Designing a nanobody against a VapC family toxin

The target is a type II toxin-antitoxin system VapC family toxin from a Candidatus Woesearchaeota archaeon.

Target sequence: MNEYFFDTFALVEINRGNPSYLKYKTSKFVTTLLNLMEFYNVLLREFDLVRSSSEFDFYLGGCVEITPEVIKEAVEFRIRINRNSKFRISYVDAIGYVISQALGIKFLTGDEAFRNIENVEFVK

Starting nanobody, numbered sequentially along the chain: QVQLVESGGGLVQAGGSLRLSCAASGFTVSSYLMAWYRQAPGKEREWVAAIFSGRDVTKYADSVKGRFTISRDNAKNTVYLQMNSLKPEDTAVYYCYVLADRIYWGQGTQVTVSA

Predicted starting complex, target first:
């Protein structure tokens, strides 16, 4: 069973029951509290507080630490990739991608900015 | 031009050691996330170890923890993979990796571990 970094896009699509994401629902995963922060913002638009909190809490066990080294690497990577692309990746996306590369796992996303980036599991 | 050149591969008996080298040009090894991957015949490329930019913070695949060490020598602009207690299952082509504006790969060096 493969392990993935779930970015915010993936968390949202899994929660919404997107059929393209069904096989990832049972995968081993990691994410960060920053992704869960973004996810919670989406949950609150769609659900009440009880359900939104429950969905957020479900993913806490997959959170990995965001270290100073990851932050520095991610900011530098973001600068490099945003200079050379028509798409702009966020800080949260860059942090997640760098974590995925430092752990040797694929970055699961449907964000167009990542469509042609290596070691990405691109799913819409 | 980013270039990565691996060396140090070869044939070794199980239990032996090898040190792989990745000589970099076109960038400074201390400024980028670097890693080693490996690929056995008919398998996907597998992550082995990583070293973060600016510091000697390292990560390892579970299959190599305690046996392999990634390091770098900034004066030689080179990253190393010290491989100890080698097993036949470590047989693969080993690739150097750098994360810059994209991923760049070296040409690979063959490691063969005989029983």
């Amino acid at each position: 069973m493969n392990e993935y970094f779930f970015d915010t896009f993936a968390l949202v699509e899994i929660n919404r029951g997107n059929p393209s994401y069904l096989k990832y629902k049972t995968s081993k995963f990691v994410t960060t509290l920053l992704n869960l922060m973004e996810f919670y913002n989406v949950l609150l638009r769609e659900f009440d507080l009880v359900r939104s909190s429950s969905e957020f809490d479900f993913y806490l066990g997959g959170c990995v630490e965001i270290t100073p080294e990851v932050i520095k690497e991610a900011v530098e990577f973001r600068i490099r990739i945003n200079r050379n692309s028509k798409f702009r990746i966020s800080y949260v996306d860059a942090i997640g991608y760098v974590i995925s590369q430092a752990l040797g796992i694929k970055f699961l996303t449907g964000d167009e900015a990542f469509r042609n980036i290596e070691n990405v599991e691109f799913v819409k | 031009q980013v270039q990565l050149v691996e060396s140090g591969g070869g044939l070794v008996q199980a239990g032996g050691s090898l040190r792989l080298s990745c000589a970099a040009s076109g960038f400074t090894v201390s400024s980028y996330l670097m890693a080693w991957y490996r690929q056995a015949p008919g398998k996907e490329r597998e992550w082995v170890a990583a070293i973060f930019s600016g510091r000697d913070v390292t990560k390892y695949a579970d299959s190599v923890k305690g046996r392999f060490t990634i390091s770098r020598d900034n004066a030689k602009n080179t990253v190393y993979l010290q491989m100890n207690s080698l097993k036949p299952e470590d047989t693969a082509v080993y690739y150097c990796y750098v994360l810059a504006d994209r991923i760049y790969w070296g040409q690979g060096t063959q490691v063969t571990v005989s029983a």

Every structure and binding outcome here is computed rather than measured.

Is it correct to say that mutating the binder's Tyr32 to Thr, Phe52 to Tyr and Val57 to Phe is predicted to outperform the starting design, our first reference? Incorrect; it underperforms badly. In the reference, Tyr32 rests against the target's Arg80, while in CDR2 Phe52 covers the target's Glu69, Val70 and Ala102 and Val57 touches Glu69. The variant has no reliable pose, and the loss cannot be assigned to any one mutation.

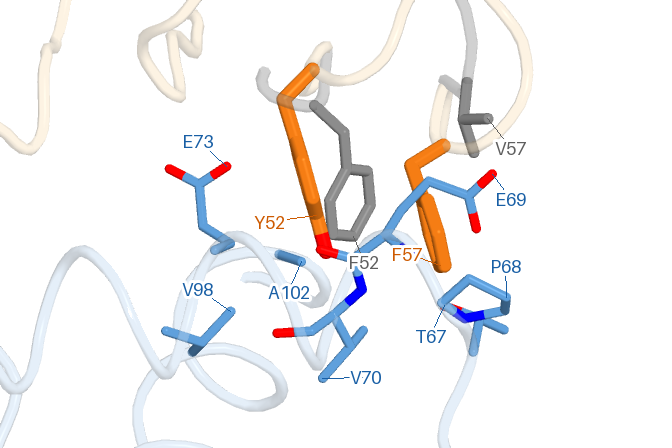
Phe52 to Tyr and Val57 to Phe, overlaid on the reference pose near the target's Glu69, Val70 and Ala102, with old side chains gray, new ones orange and target residues blue. Each close-up shows one of several predicted models, with close polar atoms joined by dashes; a bond that most other predictions lack is treated as absent in the text.

Does predicted binding get worse or better with Asp101 to Thr in CDR3? Much worse, most likely. The aspartate only grazes the target's Phe77, Arg80, Ile81 and Asn84. Threonine packs against Arg80, but the binder's Trp105 loses its hydrogen bond to the target's Glu118. Removing a negative charge near an arginine may also be costly.

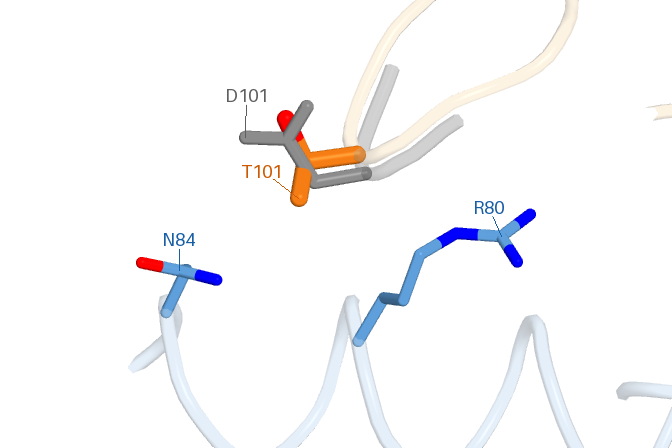
Asp101 to Thr, with the target's Arg80 and Asn84.

Would Leu33 to Phe, Ala50 to Leu and Phe52 to Val give the target a stronger predicted partner? No, a far weaker one. Leu33 in CDR1 lies against the target's Glu73 and Gln101, with a backbone hydrogen bond to Glu73, and Ala50 just reaches the target's Ala102. The variant cannot be placed with confidence. Shrinking Phe52 could leave a gap and enlarging Ala50 could cause crowding, but neither is tested alone.

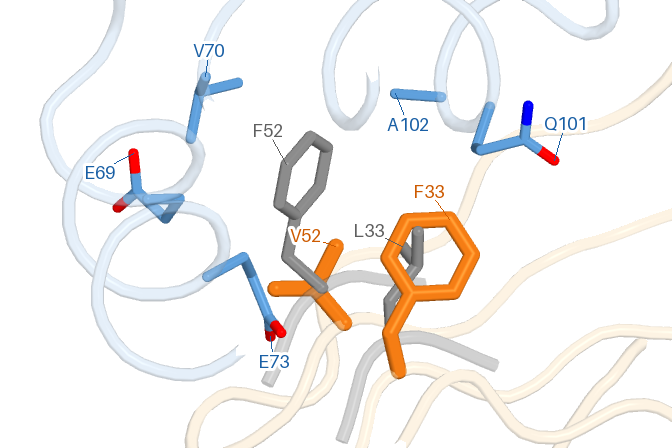
Leu33 to Phe and Phe52 to Val, with the target's Glu69, Val70, Glu73, Gln101 and Ala102.

After Lys59 to Asp in CDR2, is the binder expected to attach better than before? No, it attaches less well. Lysine brushes the target's Ala102, and aspartate brushes Ala102 and Leu103. Such faint contacts do not explain the decline, though reversing the charge may be unfavorable near a target surface with several glutamates.

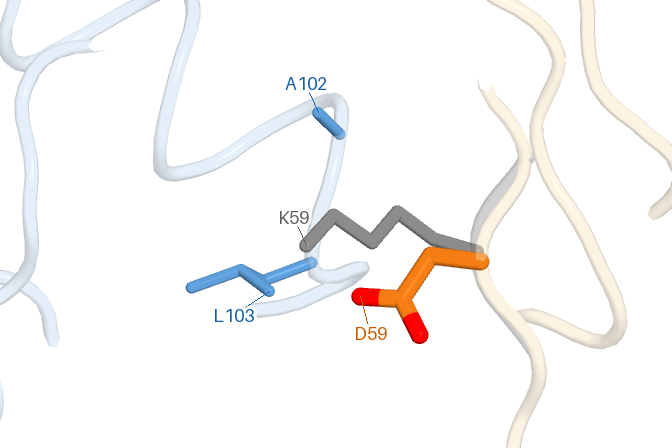
Lys59 to Asp, with the target's Ala102 and Leu103.

Is a design with Leu33 to Asn, Ser53 to Asp and Asp101 to Leu predicted to outperform the reference? No, it falls far short, and no dependable pose emerges. Ser53 in CDR2 normally hydrogen bonds to the target's Glu73 through both backbone and side chain. The mutations put an acid beside that glutamate, make position 33 polar and remove the charge at 101, and any of these could contribute.

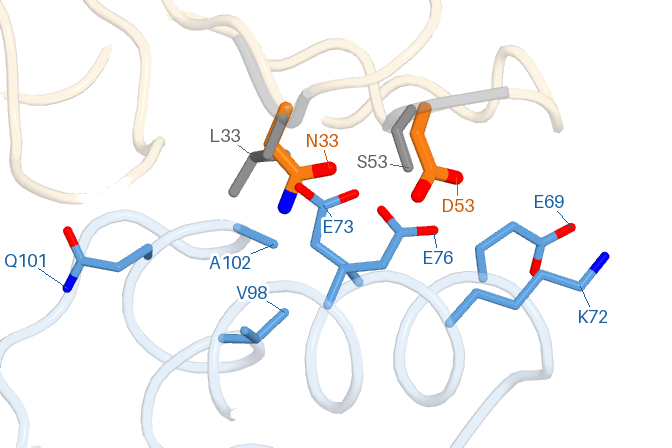
Leu33 to Asn and Ser53 to Asp, overlaid on the reference pose near the target's Glu73, Glu76 and Gln101.

Does modelled binding get worse or better with Tyr32 to Phe, Leu99 to Val and Ala100 to Val? Far worse, most likely. Leu99 in CDR3 nestles against the target's Phe77, Tyr97 and Gln101, and the backbones of Leu99 and Ala100 hydrogen bond to the target's Arg80. Valine is shorter than leucine and branches near the backbone, so it might disturb both features, but the pose is uncertain and the mutations cannot be separated.

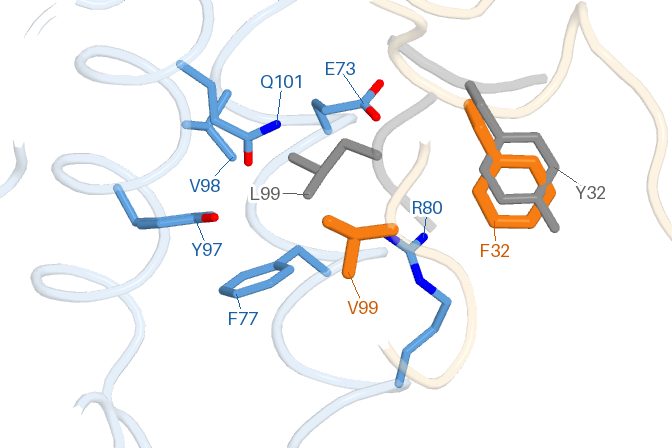
Leu99 to Val and Tyr32 to Phe, with the target's Phe77, Arg80, Tyr97 and Gln101.

Does Leu33 to Phe alone give the target a stronger predicted partner? Yes, a stronger one. Phenylalanine keeps leucine's contacts with the target's Glu73 and Gln101 and also reaches Ala102, suggesting that the ring fills the space more fully. Elsewhere, the binder's Asp101 gains a hydrogen bond to the target's Asn84, while Ser53 loses its backbone bond to Glu73 and Leu99 stops packing against Gln101. This design becomes the reference, and it suggests that the earlier loss involving Phe33 depended on the accompanying mutations.

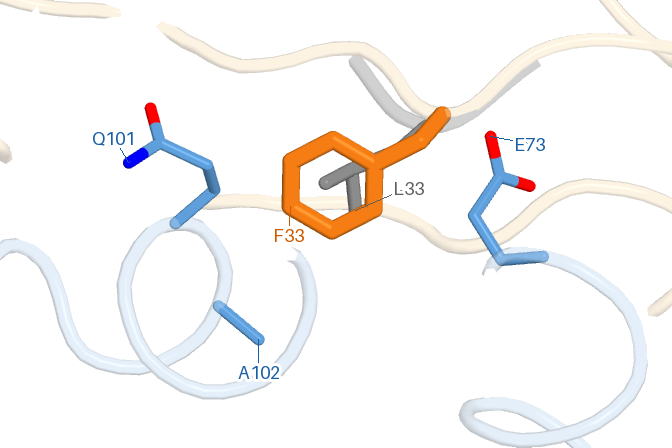
Leu33 to Phe, with the target's Glu73, Gln101 and Ala102.

After Asp56 to Ser in CDR2, is the binder expected to attach better? No, about as before. Neither residue makes a lasting contact with the target, which probably explains why removing this charge matters so little. The reference keeps Asp56.

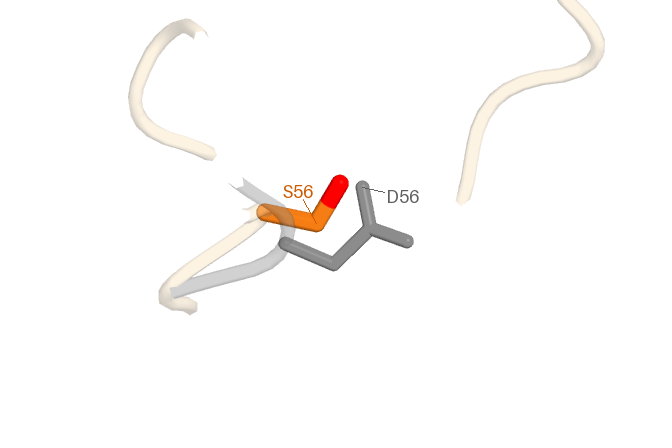
Asp56 to Ser, with no target residue near enough to draw.

Is it correct that Phe33 to Asn, Phe52 to Ile and Asp101 to Glu together outperform the reference in prediction? Incorrect; they underperform by a wide margin and yield no trustworthy pose. Both rings that meet the target's Ala102 are removed, and the acid that bonds to the target's Asn84 is lengthened. Lost aromatic packing is a plausible cause, though not an isolated one.

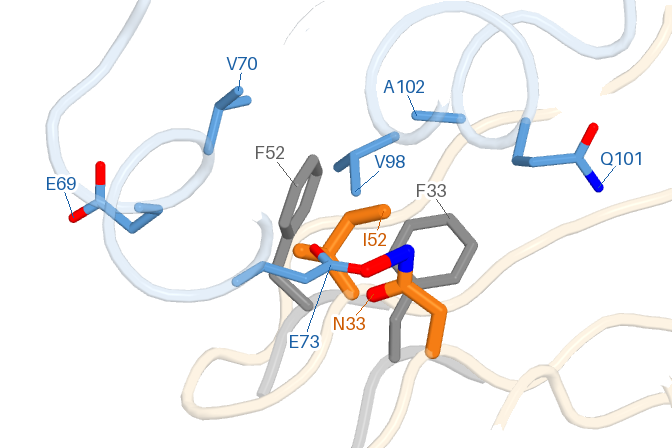
Phe33 to Asn and Phe52 to Ile, with the target's Val70, Glu73, Gln101 and Ala102.

Does predicted binding get worse or better with Tyr32 to Phe, Phe52 to Tyr and Tyr97 to His? Much worse, most likely. The binder's Tyr97 in CDR3 hydrogen bonds to the target's Gln101, and the shorter histidine might not reach. The other mutations remove a hydroxyl near the target's Arg80 and add one to the ring beside Val70. All three positions stay aromatic, yet the model finds no convincing placement.

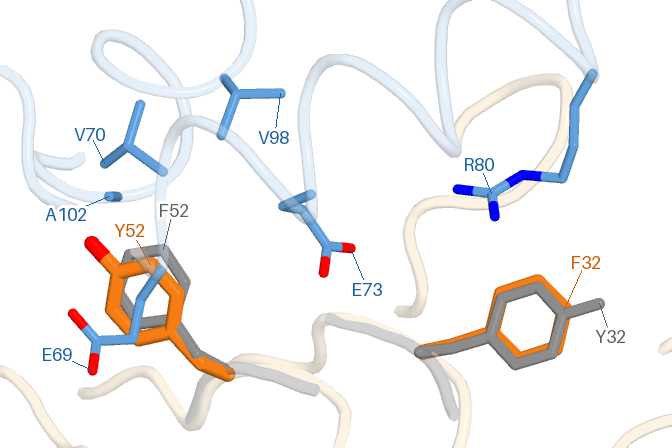
Phe52 to Tyr and Tyr32 to Phe, with the target's Glu69, Val70, Arg80 and Ala102.

Would Phe33 to Val give the target a stronger predicted partner? No, a much weaker one, with no settled pose. Valine is hydrophobic, like leucine and phenylalanine, but is probably too short to span the target's Glu73, Gln101 and Ala102.

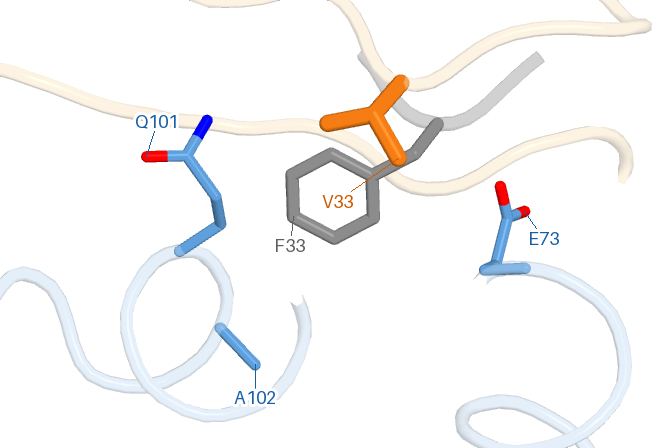
Phe33 to Val, with the target's Glu73, Gln101 and Ala102.

After the binder's Tyr97 is mutated to Ile, is it expected to attach better? No, far less well. Isoleucine cannot make tyrosine's hydrogen bond and only skims the target's Gln101. The binder's Trp47 gains a bond to the Gln101 backbone and Trp105 packs against the target's Glu118, but these apparently do not compensate.

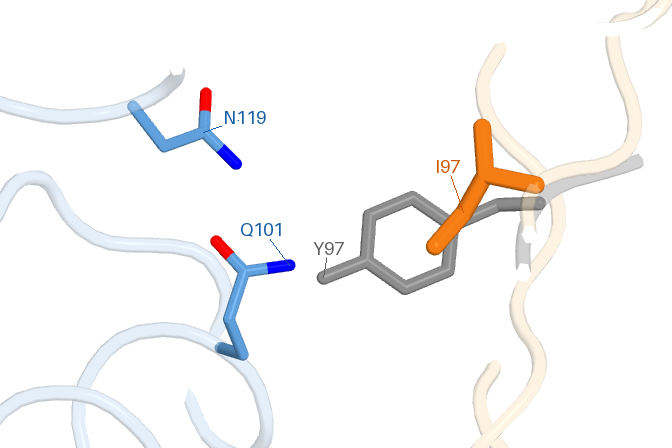
The binder's Tyr97 to Ile, with the target's Gln101 and Asn119.

Are Ala100 to Val, Asp101 to Thr and Ile103 to Phe, all in CDR3, predicted to outperform the reference? No, they underperform severely. In the reference, Ala100 and Asp101 engage the target's Arg80, Asp101 bonds to Asn84, and Ile103 lies against the target's Glu118 and Asn119. The new pose is too uncertain to interpret. Thr101 was already harmful alone, so this says little about the other two mutations.

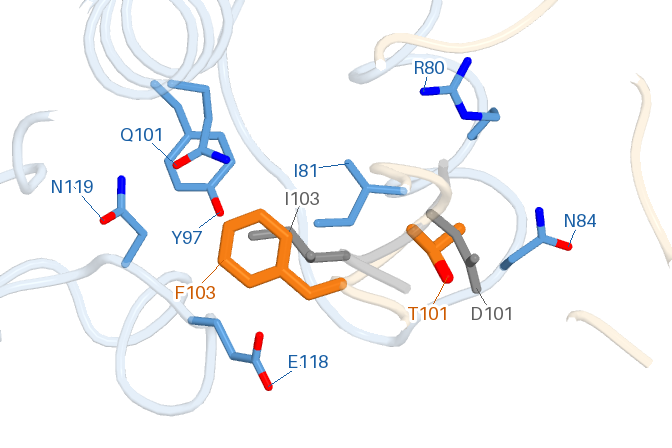
Ile103 to Phe and Asp101 to Thr, with the target's Arg80, Asn84, Glu118 and Asn119.

Does modelled binding get worse or better with Gly54 to Arg in CDR2? Better, most likely. Glycine has no stable contact with the target, whereas arginine forms a salt bridge with the target's Glu76. Its long, positive side chain seems well suited to this acidic stretch of helix. The design becomes the reference, carrying Phe33 and Arg54.

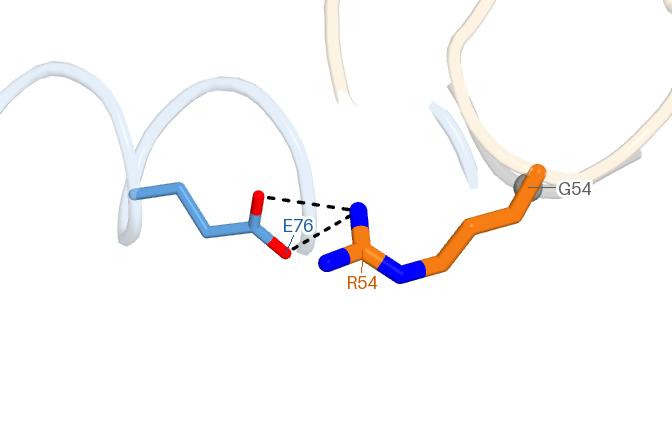
Gly54 to Arg, with the target's Glu76.

Does Phe33 to Asn alone give the target a stronger predicted partner? No, a far weaker one, which cannot be positioned reliably. A small polar amide presumably cannot replace the ring's packing against the target's Glu73, Gln101 and Ala102. This mutation could by itself account for the poor showing of both earlier designs containing Asn33.

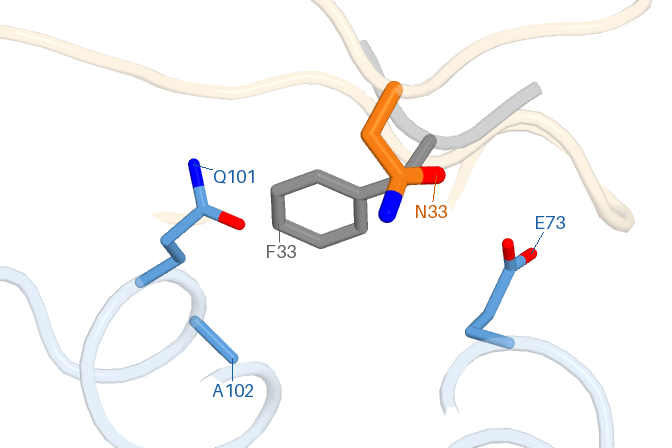
Phe33 to Asn, with the target's Glu73, Gln101 and Ala102.

After Ile103 to Thr, is the binder expected to attach better? No, much less well. Threonine keeps isoleucine's packing against the target's Glu118 and adds a hydrogen bond to it, and the binder's Trp105 now packs there too. These contacts do not explain the loss. The larger nonpolar side chain may matter for burial or for the shape of CDR3.

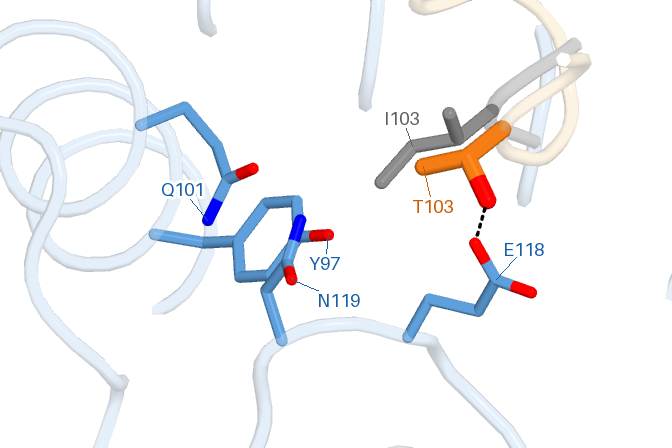
Ile103 to Thr, with the target's Tyr97, Gln101, Glu118 and Asn119.

Is it correct that Ser53 to Asp alone is predicted to outperform the reference? Incorrect; it underperforms greatly. Serine hydrogen bonds to the target's Glu73. Aspartate gives up that bond and brings a negative charge close to both Glu73 and Glu76, so repulsion is the likely cause.

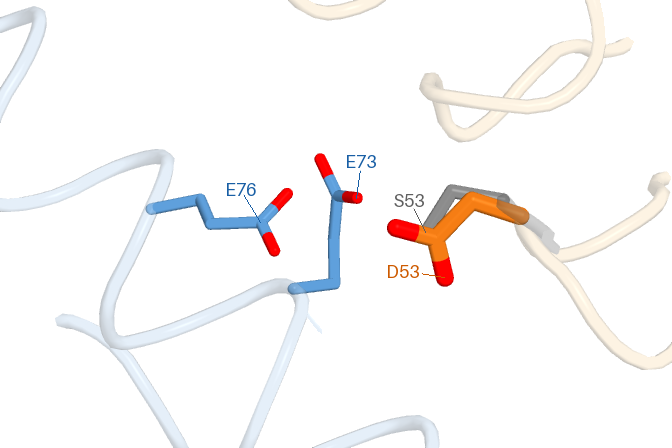
Ser53 to Asp, with the target's Glu73 and Glu76.

Does predicted binding get worse or better with Ile103 to His? Far worse, most likely. Isoleucine sits against the target's Glu118, while the histidine design has no credible pose. Together with the threonine result, this suggests a preference for an aliphatic side chain here, despite the charged neighbor.

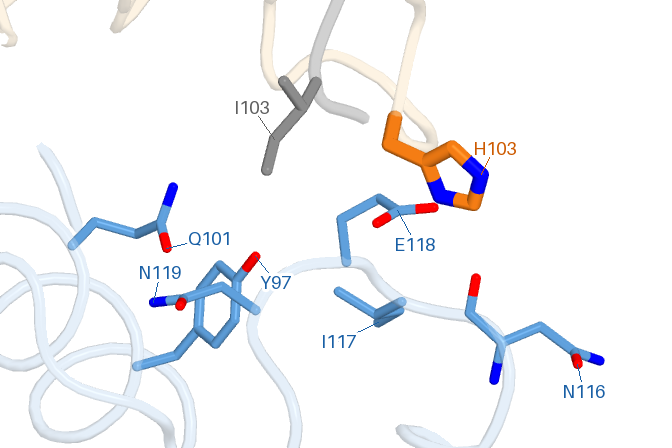
Ile103 to His, with the target's Tyr97, Gln101, Glu118 and Asn119.

Would Arg55 to Gly, Asp56 to Ser and Ala100 to Met give the target a stronger predicted partner? Yes, a stronger one. Gly55 gives up arginine's salt bridge with the target's Glu69, and position 56 still makes no steady contact. Met100 keeps the backbone hydrogen bond to the target's Arg80, and the binder's Trp105 gains packing against Glu118. Ser56 made little difference alone in an earlier design, but the contacts do not reveal which mutation brings the gain. All three are kept.

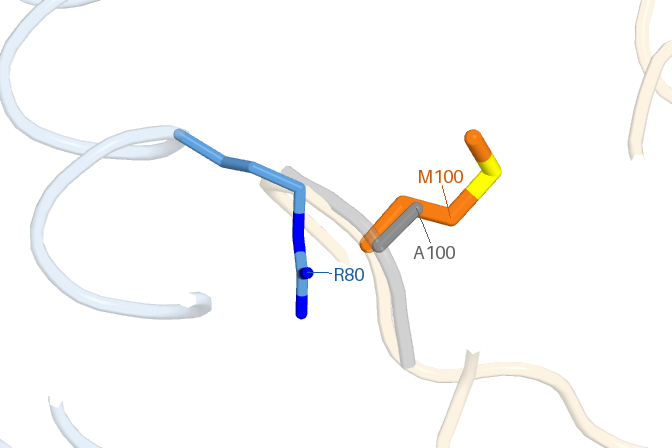
Ala100 to Met, with the target's Arg80.

That design is the best overall, with a confidently modelled interface and far better predicted binding than the start. It carries Leu33 to Phe, Gly54 to Arg, Arg55 to Gly, Asp56 to Ser and Ala100 to Met.

Final sequence: QVQLVESGGGLVQAGGSLRLSCAASGFTVSSYFMAWYRQAPGKEREWVAAIFSRGSVTKYADSVKGRFTISRDNAKNTVYLQMNSLKPEDTAVYYCYVLMDRIYWGQGTQVTVSA

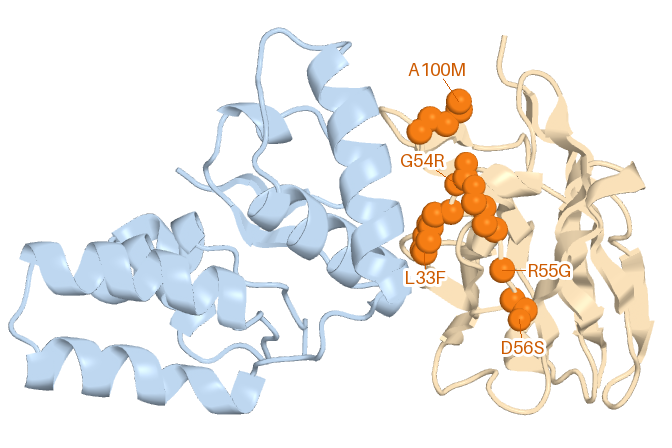
The whole final complex, with the target pale blue, the binder pale orange and side chains that differ from the start as orange spheres.

The predictions favor a binder with a large hydrophobic residue at 33, with Phe the best of those tried, against the target's Glu73, Gln101 and Ala102. Along the target's acidic helix, they favor a hydrogen bond donor, Ser53, for Glu73 and a positive charge, Arg54, for Glu76. The salt bridge from position 55 to the target's Glu69 appears dispensable, at least alongside Ser56 and Met100.

In the binder's CDR3, the predictions favor Tyr97 bonding to the target's Gln101, Asp101 beside Arg80 and Asn84, and Ile103 against Glu118, with the backbone at 99 and 100 bonding to Arg80. The binder's Tyr32, Phe52, Val57 and Leu99 also supply packing, but they were changed only in combinations, so their individual requirements remain uncertain. Framework residues Tyr37, Trp47 and Trp105 complete the interface and were never varied.

The mutations to avoid, by these predictions, are small or polar residues at binder position 33, Asp at 53 or 59, Ile at 97, Thr at 101, and Thr or His at 103.